Researcher: The binder covers a patch of loops, rich in lysine and arginine, on a surface-adhesin E family protein from Kingella.

The target sequence: MKKLSVLLCLLGLSGTGWAESLIIIGITNDGVLYGDLSSRTPNRAWFVYNYTKPQKLPFNPRKFYTQVKFYVEINCSTRQLAILTSISYSRSGRVIDNQTPQYPQLSYVTPGTWGEDMYQFVCHSYPQ

The starting design, an 83-residue minibinder: SSELTPEELEKKIKELKKWSKKELKRARDYDLKKGSLEDFEEEVDETQSKLFDILKDYPEGQDLLEDFDIRFDKYIAEKKAEQ

Predicted starting complex, target first:
């Protein structure tokens, strides 16, 4: 059946939104990390992580997700980041969890982690 | 522990369908005078988590678990509104 291929073509032909502005910035053994060029500012961007396998929601075991979208603020001079909003999605695209903490936790960017890829995307990359 | 034969998968899918039908009826008809809605939710959550561990790699299992979660949440929300 060609329904999935037709859907992907139609999404590409639309030429807008997240699909065209997402670039791969990291690949791991359990998923792929994308940065969103269209949302990128000097210190912020949206990121998407696609898991190869479903993940349980830690505090609600009935719920599981395969994709997380993060809005991240990065301090380029101190190499620190904070996740401002996190949205988790099921394979069908349903929102499973949506967190916007009042006091986002700062963490130091560690080489060899997602944080490094996000830091490079915001702080050291230019769109082509 | 990770892979099921086709026969084992069919059996587990039938088990999930039967369990889902039962628990959705229990949620819809839950008697707030006879028990704790929170305790009922925890019981269901524990069982569903075990079924997820068995069926997480199988698309039919994932779809059935998600459908259950959507419908169960609806009934639980309705019962909470009665309190």
């Amino acid at each position: 059946m060609k329904k999935l291929s037709v859907l992907l073509c139609l999404l590409g032909l639309s030429g807008t939104g997240w699909a065209e502005s997402l670039i791969i910035i990291g690949i791991t053994n359990d998923g792929v990390l994308y940065g969103d060029l269209s949302s990128r500012t000097p210190n912020r961007a949206w990121f998407v992580y696609n898991y190869t396998k479903p993940q349980k929601l830690p505090f609600n075991p009935r719920k599981f997700y395969t994709q997380v979208k993060f809005y991240v603020e990065i301090n380029c001079s101190t190499r620190q980041l904070a996740i401002l909003t996190s949205i988790s999605y099921s394979r069908s695209g349903r929102v499973i969890d949506n967190q916007t903490p009042q006091y986002p936790q700062l963490s130091y960017v560690t080489p060899g982690t997602w944080g490094e890829d996000m830091y490079q995307f915001v702080c050291h990359s230019y769109p082509q | 522990s990770s892979e099921l034969t086709p026969e084992e998968l069919e059996k587990k899918i039938k088990e999930l369908k039967k369990w889902s039908k039962k628990e959705l009826k229990r949620a819809r008809d839950y008697d707030l005078k006879k028990g704790s809605l929170e305790d009922f939710e925890e019981e269901v959550d524990e069982t569903q988590s075990k079924l997820f561990d068995i069926l997480k790699d199988y698309p039919e299992g994932q779809d059935l678990l998600e459908d259950f979660d959507i419908r169960f949440d609806k009934y639980i929300a309705e019962k909470k509104a009665e309190q």

How do they meet?

Modeller: The binder's helix 2 and helix 3 lie across those loops. Its acidic side chains pair with target Lys56, Arg62, Lys63, Arg91 and Arg94, while its Phe52 and Leu65 rest on target Phe64. Every structure here is modelled, and every verdict on binding is a prediction from the modelled interface, not a measurement. Each trial is compared with the template, the best design so far.

Researcher: What happens with D45N in helix 2 and E78K in helix 3?

Modeller: Predicted binding is improved, and this becomes the template. Binder Asp45 touched target Pro61 and formed a salt bridge with Arg62; neutral Asn45 stays against Pro61 and hydrogen-bonds to Arg62 instead. Position 78 makes no lasting contact either way, and binder Gln62 loses its hydrogen bond to target Arg91. These contacts don't explain the gain, and neither swap can take sole credit.

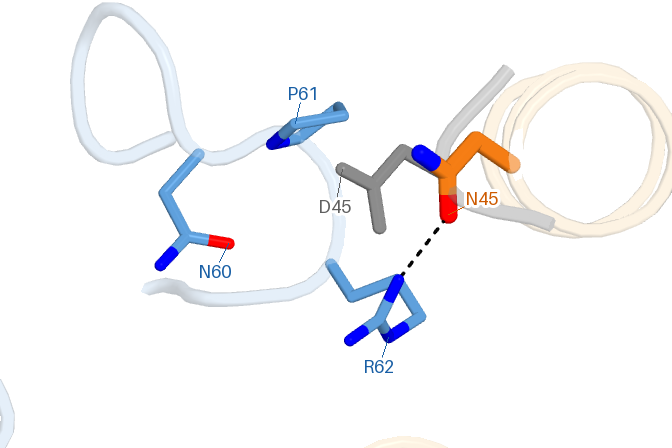
D45N near target Pro61 and Arg62, with the old side chain gray, the new one orange and target residues blue. Dashes in these pictures mark polar contacts in a single prediction; the discussion ignores those that don't recur across predictions.

Researcher: And D57S, in the loop between those helices, with E66I in helix 3?

Modeller: That scores far below the template. Binder Asp57 paired with target Lys53, and Glu66 hydrogen-bonded to target Ser90 and Ser92. The variant has no reliable placement, so its contacts are unknown, but serine lacks the charge and isoleucine's side chain cannot hydrogen-bond.

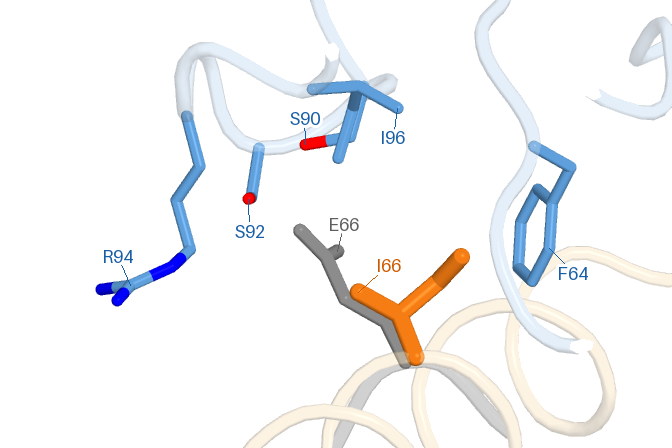
E66I laid onto the template's pose, near target Ser90, Ser92 and Arg94.

Researcher: What about D57F with L65I in helix 3?

Modeller: It is much less likely to bind, by the model, and its position on the target is uncertain. Phenylalanine cannot replace the salt bridge to target Lys53, and isoleucine, branched near the backbone, may fit target Phe64 differently from leucine. Either could contribute.

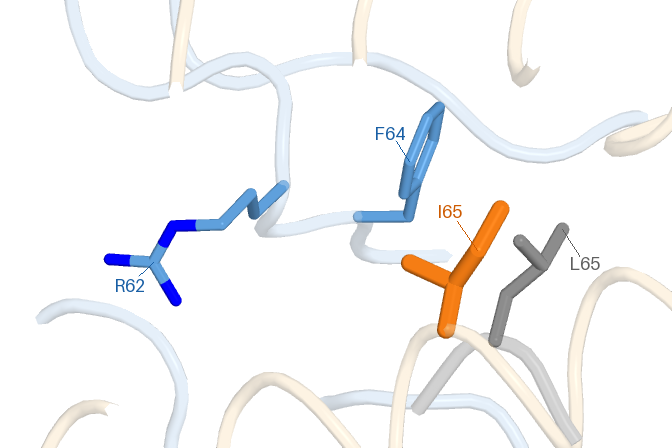
L65I with target Arg62 and Phe64.

Researcher: P59L alone, at the start of helix 3?

Modeller: Predicted binding is sharply reduced, with no dependable binding mode. Binder Pro59 hydrogen-bonded to target Arg91 through its backbone, which leucine could also do, so the contacts don't explain this. Proline restricts backbone shape, and that may matter in this template.

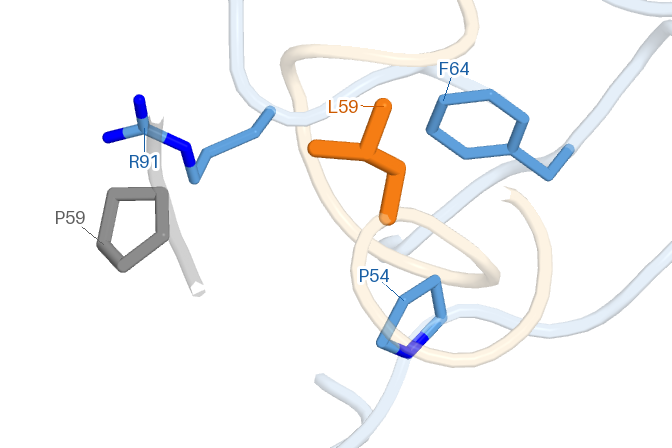
P59L laid onto the template's pose, near target Pro54, Phe64 and Arg91.

Researcher: How does E66N fare?

Modeller: It scores far below the template and finds no convincing fit. This trial isolates binder position 66. Asparagine can hydrogen-bond, but it is shorter than glutamate and neutral, which suggests that holding target Ser90 and Ser92 takes reach, negative charge or both.

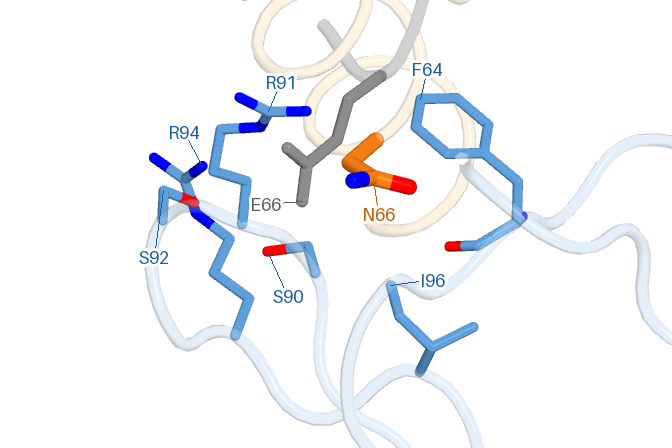
E66N with target Ser90, Arg91, Ser92 and Arg94.

Researcher: L65Q together with E66K?

Modeller: Predicted binding is greatly reduced, and the model cannot settle on a placement. Glutamine puts a polar group where binder Leu65 lay against target Phe64. Lysine replaces the serines' acidic partner with a positive charge, which nearby target Arg91 and Arg94 would probably repel.

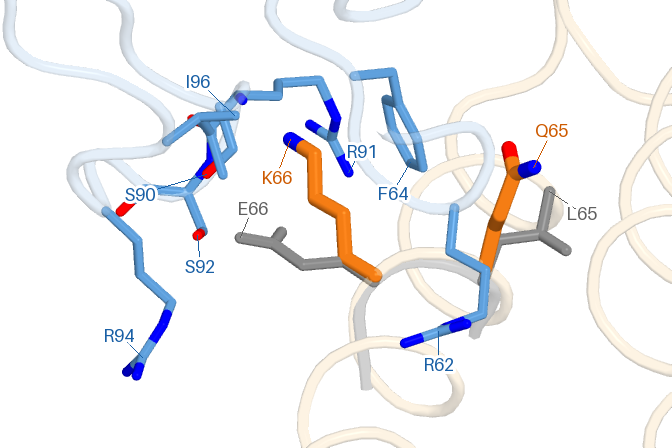
E66K and L65Q laid onto the template's pose, near target Phe64, Ser90, Arg91, Ser92 and Arg94.

Researcher: P59E with E66Y?

Modeller: The pair is far less likely to bind, by the model, and no trustworthy complex emerges. Glutamate replaces the binder proline whose backbone met target Arg91. Tyrosine has a hydroxyl to offer the target serines, but its bulky, neutral ring is probably a poor substitute for Glu66.

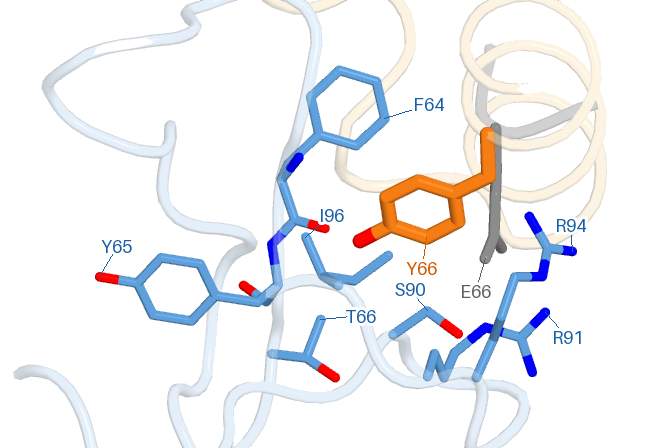
E66Y with target Phe64, Ser90, Arg91 and Arg94.

Researcher: E41V in helix 2, with E66K?

Modeller: This scores well below the template, again without a reliable placement. Valine cannot keep binder Glu41's salt bridge to target Arg62, and lysine reverses the charge facing the target serines. Since changing Glu66 alone is already costly, this says little about position 41.

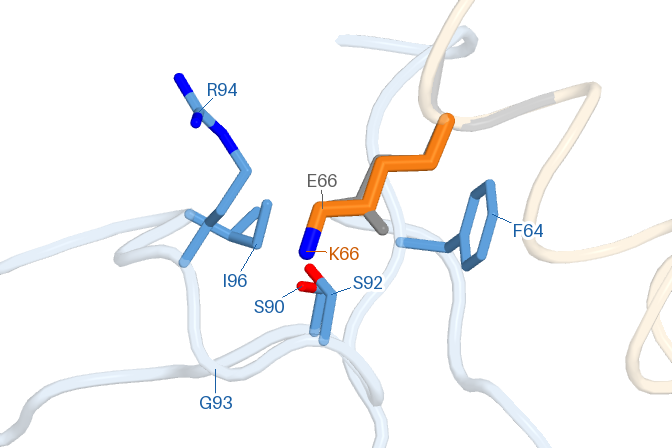
E66K laid onto the template's pose, near target Ser90, Ser92 and Arg94.

Researcher: D63Y and D73N, both in helix 3?

Modeller: Predicted binding falls steeply, leaving the arrangement uncertain. Binder Asp63 formed a salt bridge with target Arg91, and Asp73 did so with target Arg62 and Lys63. Both replacements are neutral, so lost charge pairing is a plausible cause, though their shares can't be separated.

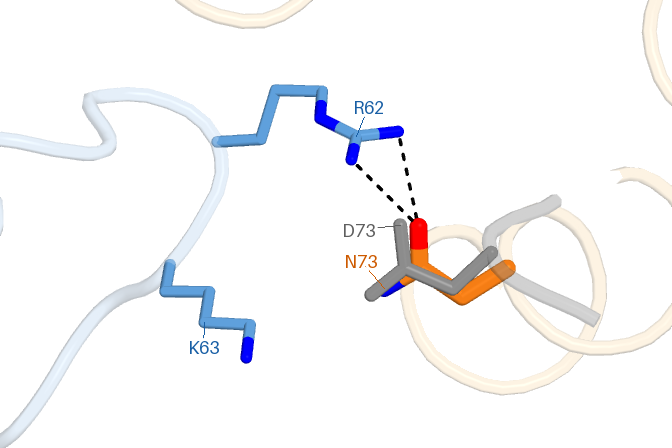
D73N with target Arg62 and Lys63.

Researcher: N45E with D69E in helix 3?

Modeller: That is much less likely to bind, by the model. Binder Glu45 touches target Pro61 and Arg62 but lacks asparagine's hydrogen bond. Asp69 bridged target Arg62 and Lys63; the longer Glu69 bridges Lys63 and Arg94 instead. Despite new contacts with target Gln55 and Lys53, binder Gln62 and Leu65 leave target Phe64, and binder Phe72 leaves Arg62. Acids of the wrong length may shift the whole fit.

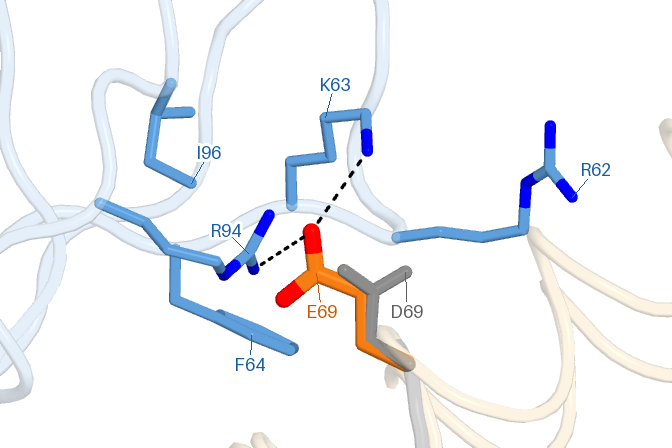
D69E near target Arg62, Lys63 and Arg94, with the old binder laid onto the new pose.

Researcher: D69S with F72H, further along that helix?

Modeller: Predicted binding is strongly reduced. Binder Ser69 hydrogen-bonds to the backbone of target Arg62 but gives up the salt bridges to Arg62 and Lys63. His72 lies against Arg62 as phenylalanine did. Binder Asn45 and Gln48 add contacts with that arginine, which apparently don't make up for the changes, perhaps because the charge is gone.

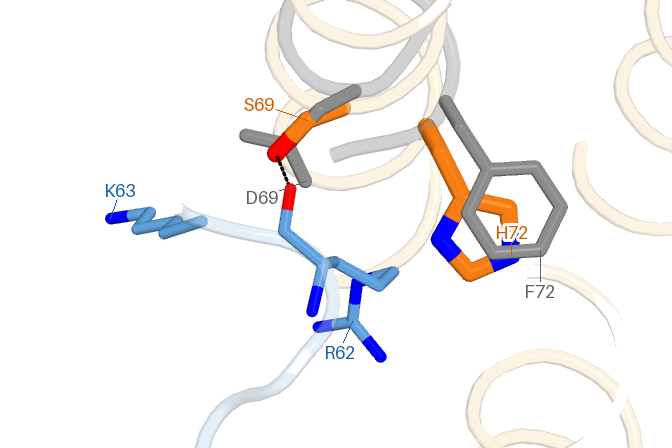
D69S and F72H with target Arg62 and Lys63.

Researcher: Q48F, in helix 2?

Modeller: It scores above the template and replaces it. Binder Gln48 touched only target Arg62, whereas Phe48 reaches Phe64 too, and binder Pro59 now rests against target Arg91. An aromatic ring can lie along an arginine and against another ring, so the gain plausibly comes from extending the nonpolar contact.

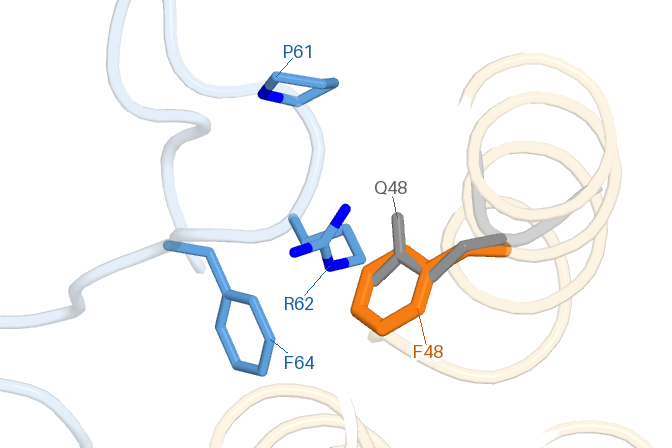
Q48F with target Pro61, Arg62 and Phe64.

Researcher: F52H in helix 2, with E66I?

Modeller: The variant is far less likely to bind, by the model, and cannot be placed with confidence. Binder Phe52 nestled among target Pro54, Lys56 and Phe64, where smaller, more polar histidine may fit poorly. Isoleucine forfeits Glu66's hydrogen bonds to the serines and its salt bridge, in this template, to target Arg94.

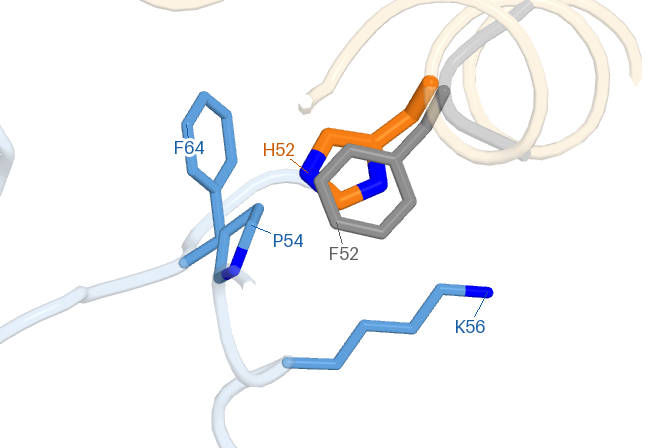
F52H laid onto the template's pose, near target Pro54, Lys56 and Phe64.

Researcher: F68Q, in helix 3?

Modeller: Predicted binding is reduced. Binder Phe68 only grazed target Arg62, and Gln68 makes no lasting contact. However, binder Phe48 loses touch with target Phe64, so Phe68 may act indirectly, by supporting the side chains that form the interface.

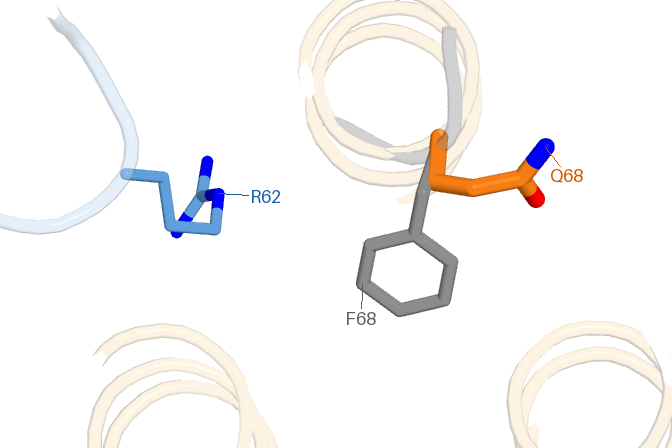
F68Q with target Arg62.

Researcher: D57L with L65I?

Modeller: This scores below the template. Binder Leu57 loses the salt bridge to target Lys53, while Ile65 keeps Phe64 and adds Arg62. Helix 2 seems to shift: binder Phe52 trades target Pro54 for Pro61 and Arg62, Phe48 leaves Phe64, and Ser49 loses its hydrogen bond to target Lys56. A regained backbone hydrogen bond from binder Pro59 to target Arg91 apparently doesn't compensate.

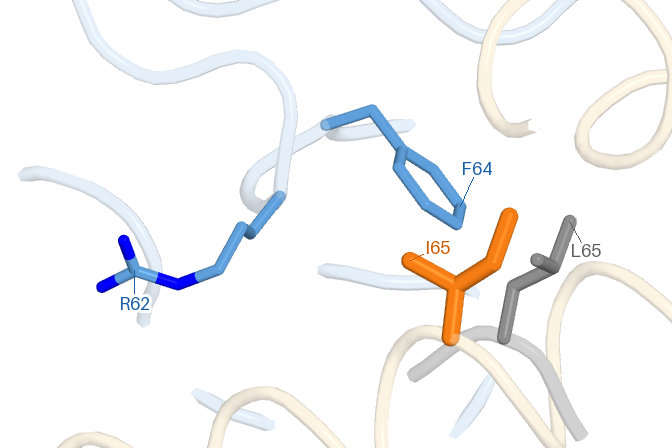
L65I with target Arg62 and Phe64.

Researcher: P59L with L65E?

Modeller: Predicted binding drops a long way, with no credible placement. Binder Pro59 lay against target Arg91, and Leu65 against target Phe64. Setting a charge against that aromatic ring is probably unfavorable, but the trial doesn't separate the swaps.

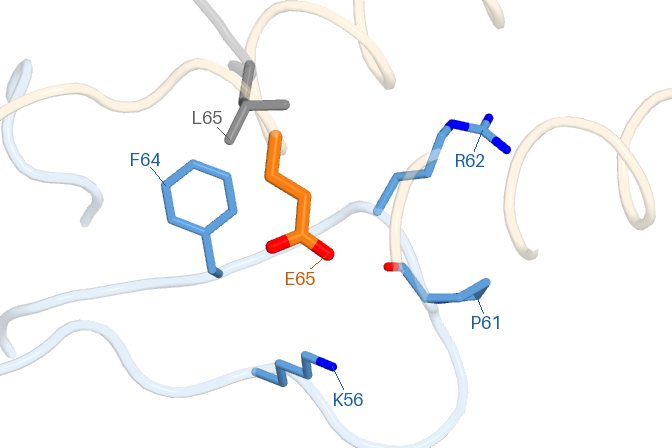
L65E laid onto the template's pose, near target Arg62 and Phe64.

Researcher: K56G, in the binder's loop, with P59L?

Modeller: The pair is more likely to bind, by the model, and becomes the template. Binder Lys56 leaned on target Pro54, which Gly56 only brushes. Leu59 keeps proline's contact with target Arg91 and adds a backbone hydrogen bond. Binder Gln62 also hydrogen-bonds to Arg91, while Asp57 and Asp69 press against target Lys53 and Lys63, respectively.

Glycine may let the loop accommodate leucine, and it removes a positive charge near a positive surface. But the template has also gained Phe48 since P59L alone scored poorly, so the reversal can't be assigned to K56G.

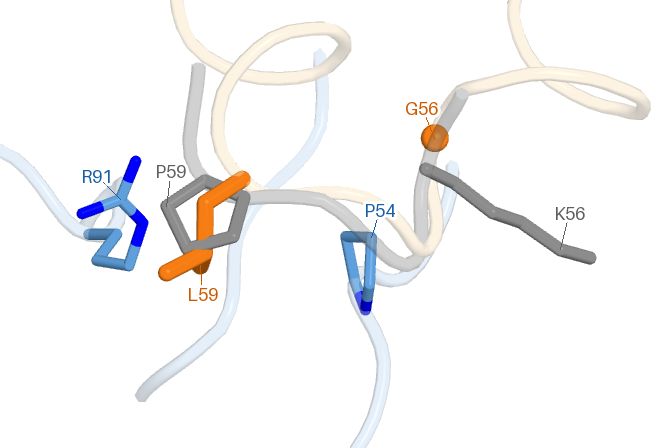
P59L and K56G with target Pro54 and Arg91.

Researcher: Which design is best overall?

Modeller: That one, carrying D45N, Q48F, K56G, P59L and E78K. It scores far above the start, with a confidently predicted interface.

Its sequence: SSELTPEELEKKIKELKKWSKKELKRARDYDLKKGSLEDFEEEVNETFSKLFDILGDYLEGQDLLEDFDIRFDKYIAKKKAEQ

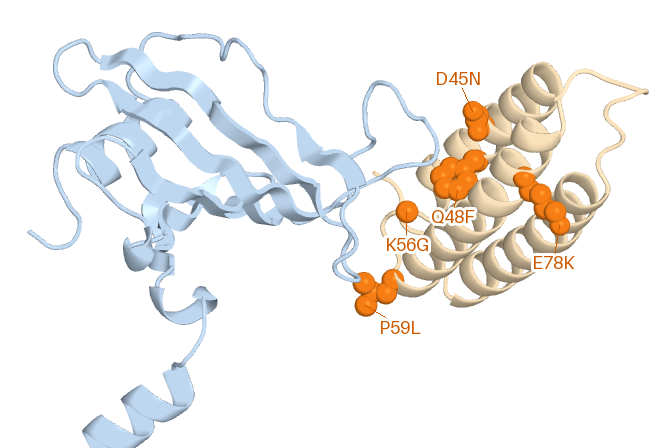
The whole final complex, with the target pale blue, the binder pale orange and side chains that differ from the start as orange spheres.

Researcher: So what does this target want from a binder?

Modeller: The predictions favor a nonpolar center surrounded by well-placed acids. Binder Phe48, Phe52 and Leu65 cover target Phe64, with Phe68 probably supporting them. Target Arg62 takes the rings of Phe48 and Phe72, a hydrogen bond from Asn45, and salt bridges from Glu41, Asp69 and Asp73; the aspartates also hold target Lys63. Binder Asp53, Asp57 and Asp63 pair with target Lys56, Lys53 and Arg91, respectively, and Glu66 reaches target Ser90 and Ser92.

The predictions argue against replacing binder Glu66 or Phe68, each costly on its own. From paired swaps, they more tentatively disfavor polar groups at binder positions 52 and 65, neutralizing the interface aspartates at 57, 63, 69 and 73, or lengthening Asp69. They favor leucine at 59 only in the design that also has Gly56 and Phe48.